The target is molybdopterin converting factor subunit 1 from Archaea.

Target sequence: MRVQVKLFASYREVVGVRQLAWTLRDGETLGALVDAVVDAYPRLRGHRDTMFLAVNRAYAQPDVVLRDGDEVALLPPVSGGFE

Starting binder, a 78-residue minibinder: DNLKMELFALRNKDGSFDVFVMLGEDGKPQTVLLKGKNVDETLKVLEKYIDKNFDEEEKEIIAEAYEEFKEEIKEMEQ

The predicted pose of the binder on its target:
Amino acid sequence: MRVQVKLFASYREVVGVRQLAWTLRDGETLGALVDAVVDAYPRLRGHRDTMFLAVNRAYAQPDVVLRDGDEVALLPPVSGGFE
Amino acid sequence: DNLKMELFALRNKDGSFDVFVMLGEDGKPQTVLLKGKNVDETLKVLEKYIDKNFDEEEKEIIAEAYEEFKEEIKEMEQ
Repeated sequence: MRVQVKLFASYREVVGVRQLAWTLRDGETLGALVDAVVDAYPRLRGHRDTMFLAVNRAYAQPDVVLRDGDEVALLPPVSGGFE
Repeated sequence: DNLKMELFALRNKDGSFDVFVMLGEDGKPQTVLLKGKNVDETLKVLEKYIDKNFDEEEKEIIAEAYEEFKEEIKEMEQ
């Protein structure tokens, strides 16, 4: 299956692109995808534990199973304070 | 000073929106989370944030990102 991975902020700077097409075996989880991305781009490793994860514009846990055509977003932690 | 703004909306289970406002400036990245009950309220909150936090020159720099975001969030409404 193929998914699209959207990258923002320092994640986009590390990887060098805003979006990656990623190929996985059917039945792979979001957590497995994040592991694969970090393995391919090791400078993301320090950010892994603080990322927000989203699938198709909804917050998602690492154990969710991905589907062909899913949009995955890797989002930075909230750092700038309060409204 | 290299102002850049990226915007990304998530939709919560109750239909409300979380908007990640991701700012890059002089190697000091900042992420602010804005919340809105629906598309219209979310856009009002974002417009208020932009008006309060950016001057006219900065607003011109981020205008395209803001316009693209408006189209995206309207498409997320069912």

All structures and effects on binding described here are computed predictions, not laboratory measurements.

## Mutant 1: E6F/L33W

E6F/L33W is a far poorer predicted binder than the starting design, which is the initial parent sequence. On the binder's first strand, E6 forms a salt bridge with target R12 and a hydrogen bond to the backbone of target A9. Phenylalanine can do neither. W33, on the third strand, still rests on target V78 and adds backbone hydrogen bonds to target G80 and F82, so the lost polar contacts are the likelier cause.

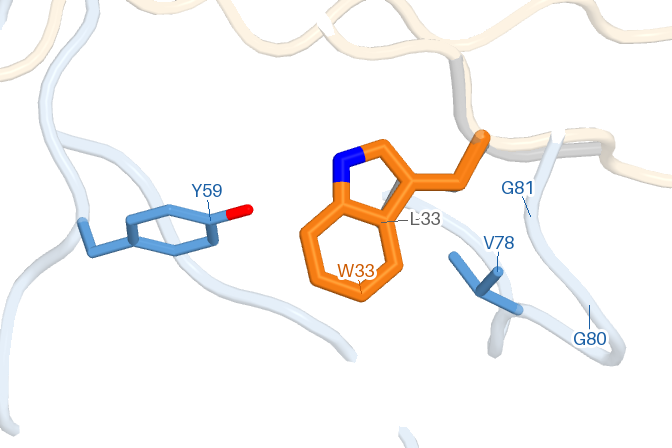
L33W near target V78, G80 and G81, with the old side chain gray, the new one orange and target residues blue. Here and below, any dashes link polar atoms that lie close in one sampled model; the description keeps to bonds found in a majority of the models.

## Mutant 2: E6M/A9Q/D18I

E6M/A9Q/D18I is predicted to destabilize the complex severely. The model cannot place the binder reliably, leaving only the old contacts to interpret. Methionine cannot replace the charge of E6, and isoleucine cannot make the hydrogen bond from binder D18 to target Y59. Glutamine also adds bulk where the backbone of binder A9 meets target R57.

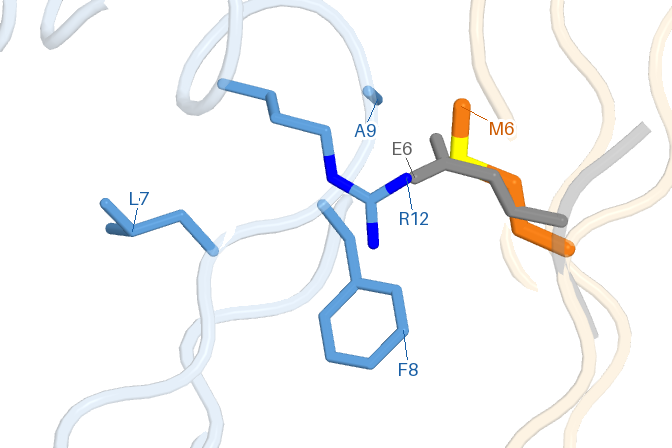
E6M with target F8, A9 and R12.

## Mutant 3: L34R/K35V

With L34R/K35V, the design becomes a much poorer predicted binder. These third-strand positions have little contact with the target before or after, and R34 only grazes target F82 and E83. However, binder T31 stops packing against target P76, P77 and V78, hinting that the strand has shifted.

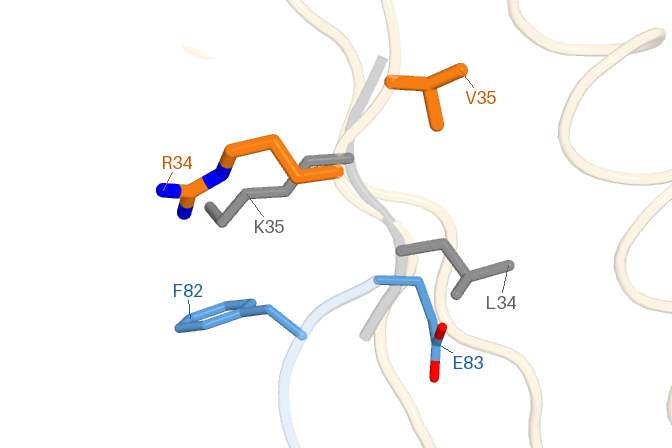
L34R/K35V beside target F82 and E83.

## Mutant 4: T31W/L34V

T31W/L34V is predicted to destabilize the complex. Binder T31 lies along target P76 to V78 and pairs its backbone with target S79 and G80. Tryptophan reaches target A9 but loses P77 and G80, while V34 only brushes target F82. The large ring may fit this spot less well than threonine, whose branched side chain suits a strand.

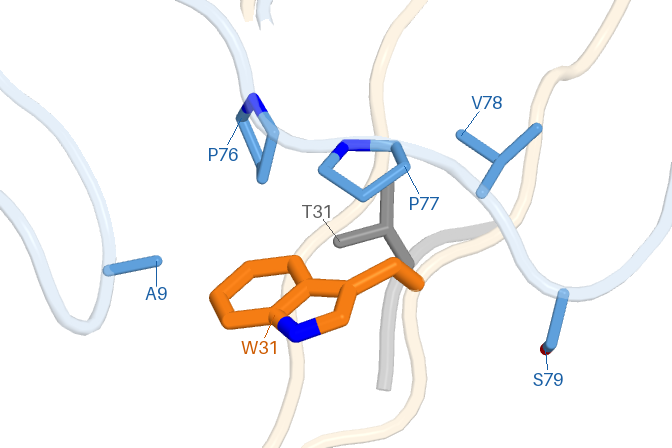
T31W with target A9 and P76 through S79.

## Mutant 5: K4R/E6Q

K4R/E6Q leaves predicted binding about the same. Binder K4 sits near the like charge of target R12, whereas R4 makes no lasting contact. Q6 gives up the salt bridge but packs against R12 and keeps the hydrogen bond to target A9. That bond may matter more than the charge, although relief of repulsion at position 4 could mask a loss.

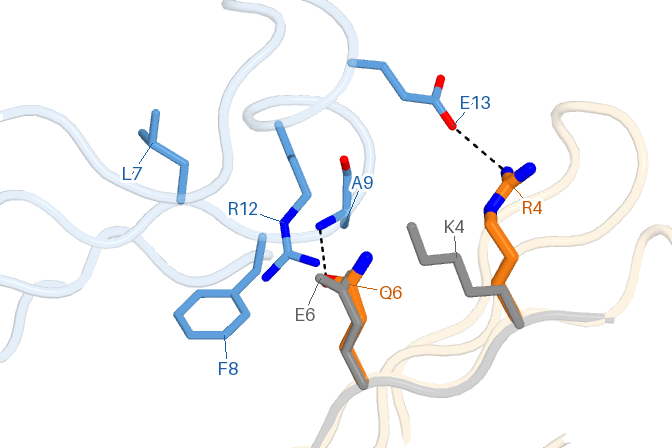
K4R/E6Q near target A9, R12 and E13.

## Mutant 6: E6Q/F20A

The E6Q/F20A mutant is a poorer predicted binder. F20, on the binder's second strand, covers a hydrophobic patch of target F52, Y59 and L75, while alanine scarcely reaches L75. Q6 makes the same contacts as in the previous mutant, so the missing ring is the more plausible explanation.

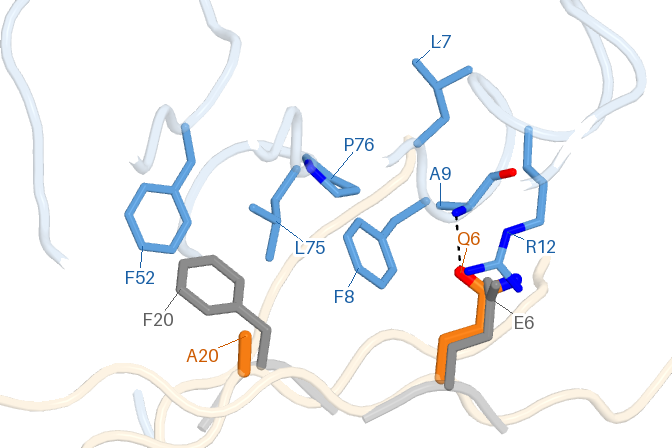
E6Q/F20A with target A9, R12, F52 and L75.

## Mutant 7: F8I/K35Y

F8I/K35Y neither stabilizes nor destabilizes the predicted complex appreciably. Binder F8, on the first strand, nestles against target K6, F8, R57, A73 and L75. Isoleucine keeps target F8, R57 and L75, suggesting that a smaller hydrophobic group can serve. Y35 adds a backbone hydrogen bond to target E83.

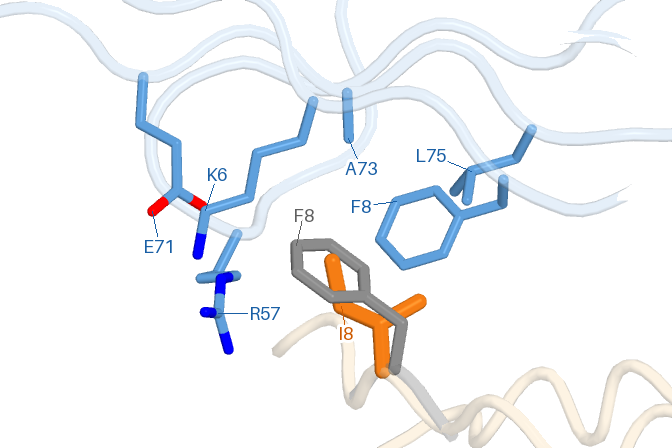
F8I among target K6, F8, R57, A73 and L75.

## Mutant 8: L34V/K35I

Predicted binding is essentially unchanged by L34V/K35I. Both new side chains merely skim target F82, in keeping with positions at the edge of the interface. Since L34V is tolerated here, T31W becomes the stronger suspect in mutant 4.

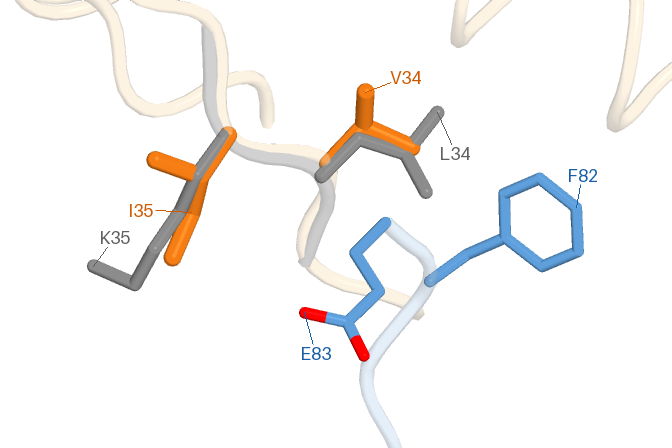
L34V/K35I beside target F82 and E83.

## Mutant 9: F8K/F20N

F8K/F20N is predicted to destabilize the complex greatly, and no reliable binding arrangement emerges. Both original rings pack against target L75 and its neighbors. Charged lysine and polar asparagine are presumably costly to bury on that hydrophobic surface.

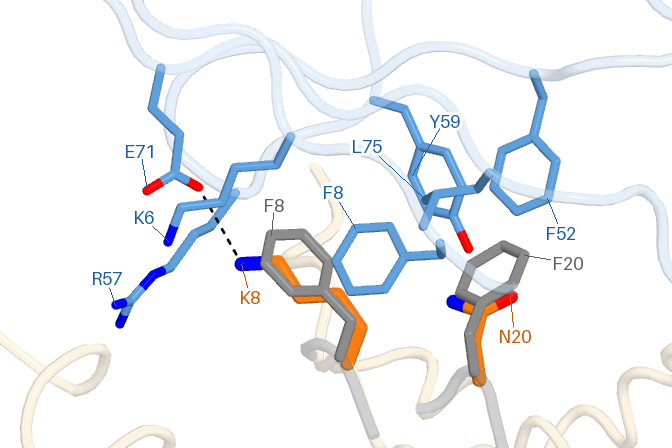
F8K/F20N with target F8, F52, Y59 and L75.

## Mutant 10: F8D/E72K

F8D/E72K yields a far poorer predicted binder. D8 gains a salt bridge to target K6 and still touches target F8, but gives up packing on target R57, A73 and L75. On the binder's second helix, E72K replaces a salt bridge to R57 with a like charge that hardly touches it. Either loss could outweigh the new ion pair.

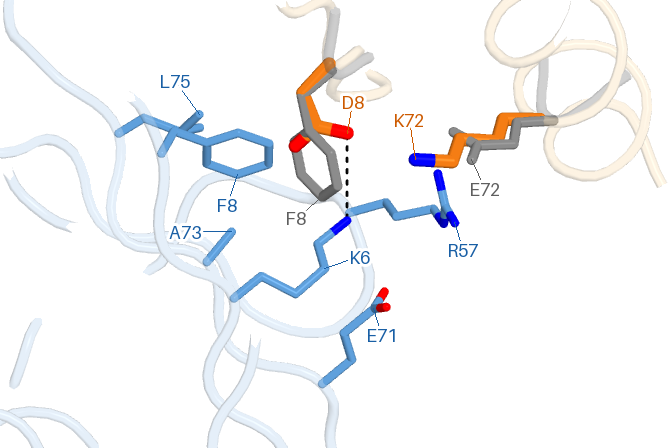
F8D/E72K with target K6, F8, R57 and L75.

## Mutant 11: F8Y/L10I/Q30T

As a predicted binder, F8Y/L10I/Q30T is on a par with the parent sequence. Y8 keeps most of the ring's packing, and its hydroxyl allows hydrogen bonds to target R57 and E71. Next along that face of the strand, I10 loses target A54 and L75 while gaining A58, so the effects may cancel. Binder position 30 only grazes target S79 either way.

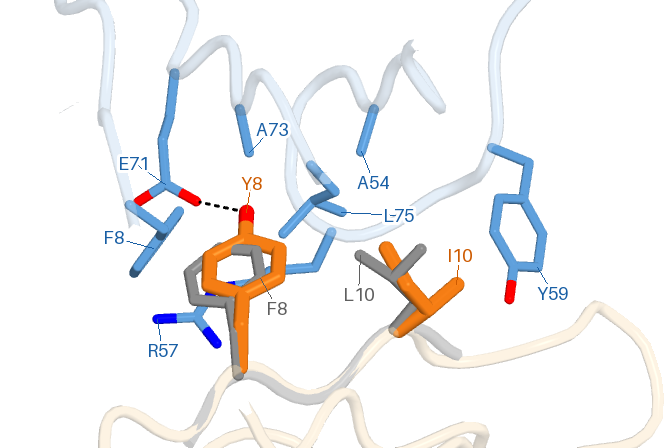
F8Y/L10I with target A54, R57, Y59, E71 and L75.

## Mutant 12: Q30T/V45T/K48R

Q30T/V45T/K48R is predicted to stabilize the complex and becomes the parent sequence. V45 and K48, on the binder's first helix, have no steady hold on the target. Their replacements both pack against target F82, and the long arginine also donates a hydrogen bond to the backbone of target E83. T30 remains peripheral. Gripping the target's C-terminal end plausibly explains the gain, though no edit is tested alone.

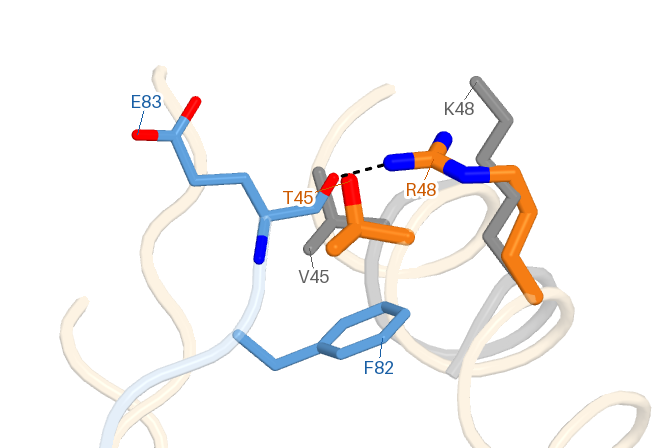
V45T/K48R with target F82 and E83.

## Mutant 13: E6Q/F8Y

E6Q/F8Y makes little difference to the predicted stability of the complex. Q6 again keeps its hydrogen bond to target A9 without the salt bridge to target R12. Y8 again bonds to target R57 and E71, and binder K4 now pairs with target E13. The polar gains and losses may roughly balance.

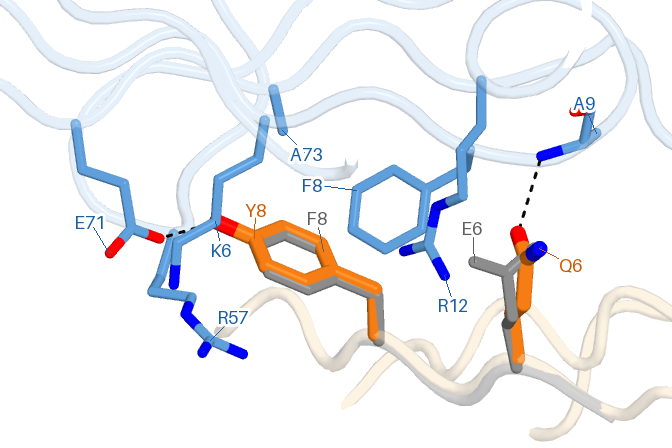
E6Q/F8Y with target A9, R12, R57 and E71.

## Mutant 14: D18Q/Y49I

A poorer predicted binder results from D18Q/Y49I. On the second strand, Q18 keeps the hydrogen bond to target Y59 but no longer packs against it. On the first helix, I49 touches target F82 as tyrosine does. Binder L10 also loses target L75, and binder F20 loses target V78, suggesting a looser hydrophobic center for which either edit could be responsible.

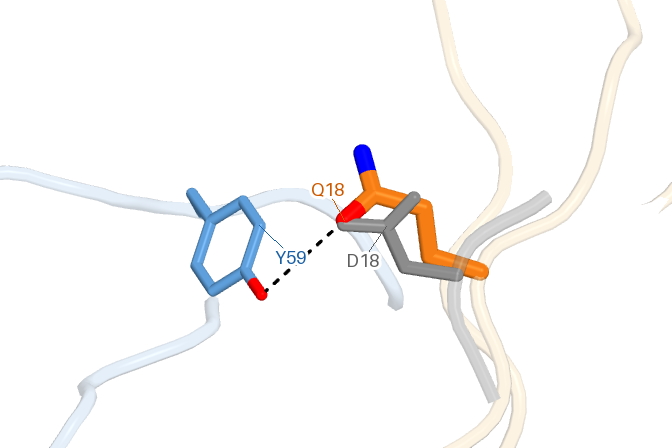
D18Q beside target Y59.

## Mutant 15: E6L/R48N

E6L/R48N is predicted to destabilize the complex sharply. Leucine touches target R12 but offers no salt bridge to it and no hydrogen bond to target A9. The shorter N48 loses target F82 and E83. Binder T45 also lets go of F82, and binder L33 loses its backbone pairing with target G80 and F82. Two separate parts of the interface thus appear to weaken together.

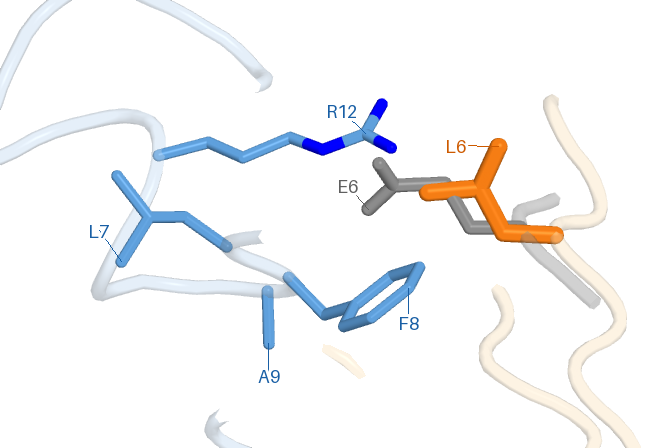
E6L with target F8, A9 and R12.

## Mutant 16: F8Y/P29W

F8Y/P29W is a better predicted binder and takes over as the parent sequence. Binder P29, on the third strand, has no stable contact, whereas tryptophan spreads over target A9, S10 and E13 and can donate a hydrogen bond from its ring to E13. Y8 bonds to target R57 and E71, and binder K4 forms a salt bridge with E13. F8Y brought no net gain in earlier combinations, which points toward W29, but only the pair is shown to help.

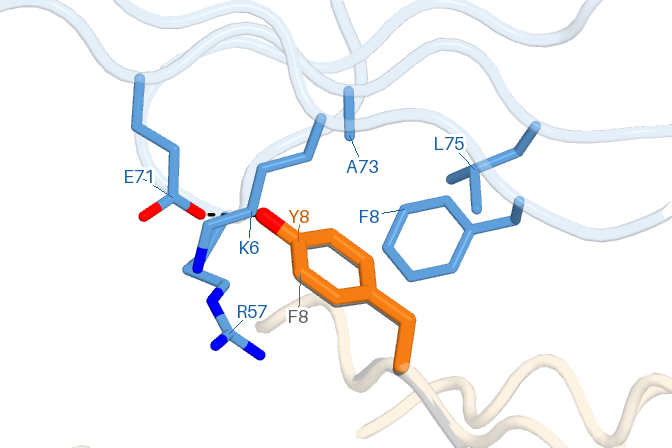
F8Y among target F8, R57, E71, A73 and L75.

## Mutant 17: V32T/A63L

V32T/A63L is about as good a predicted binder as the parent sequence. T32, similar in shape to valine, keeps the third strand's contact with target G81 and adds target F82. Position 63, on the binder's second helix, stays clear of the target. These edits are not carried forward.

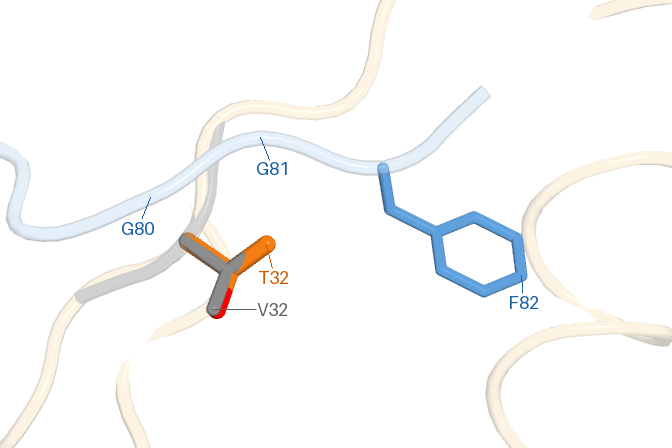
V32T with target G80, G81 and F82.

## What the predictions favor

The best design is mutant 16, which carries F8Y/P29W/Q30T/V45T/K48R and is a far better predicted binder than the starting design.

Final sequence: DNLKMELYALRNKDGSFDVFVMLGEDGKWTTVLLKGKNVDETLKTLERYIDKNFDEEEKEIIAEAYEEFKEEIKEMEQ

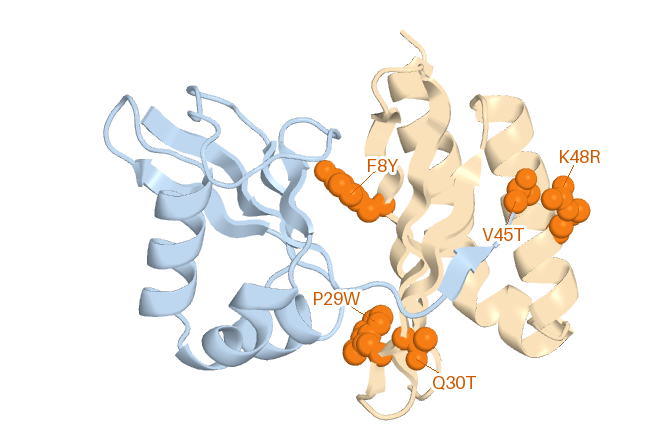
The final complex, with the target pale blue, the binder pale orange and side chains that differ from the start as orange spheres.

The predictions favor hydrophobic side chains at binder positions 8, 10, 20 and 22, covering target F8, F52, Y59 and L75. Position 8 accepts phenylalanine, isoleucine or tyrosine, and position 20 appears to need a large group such as phenylalanine. Around this center, they favor glutamate or glutamine at binder position 6 for target A9, D18 for target Y59, and E72 for target R57.

The third strand pairs its backbone with the target's C-terminal stretch, where compact T31 seems to fit well. The improved designs extend the interface, with binder T45 and R48 joining Y49 on target F82, and W29 covering target A9, S10 and E13.

Judging from mutants with combined edits, the changes to avoid are a hydrophobic residue at binder position 6, a charge at 8, a small or polar residue at 20, a bulky ring at 31, a short side chain at 48 and a positive charge at 72.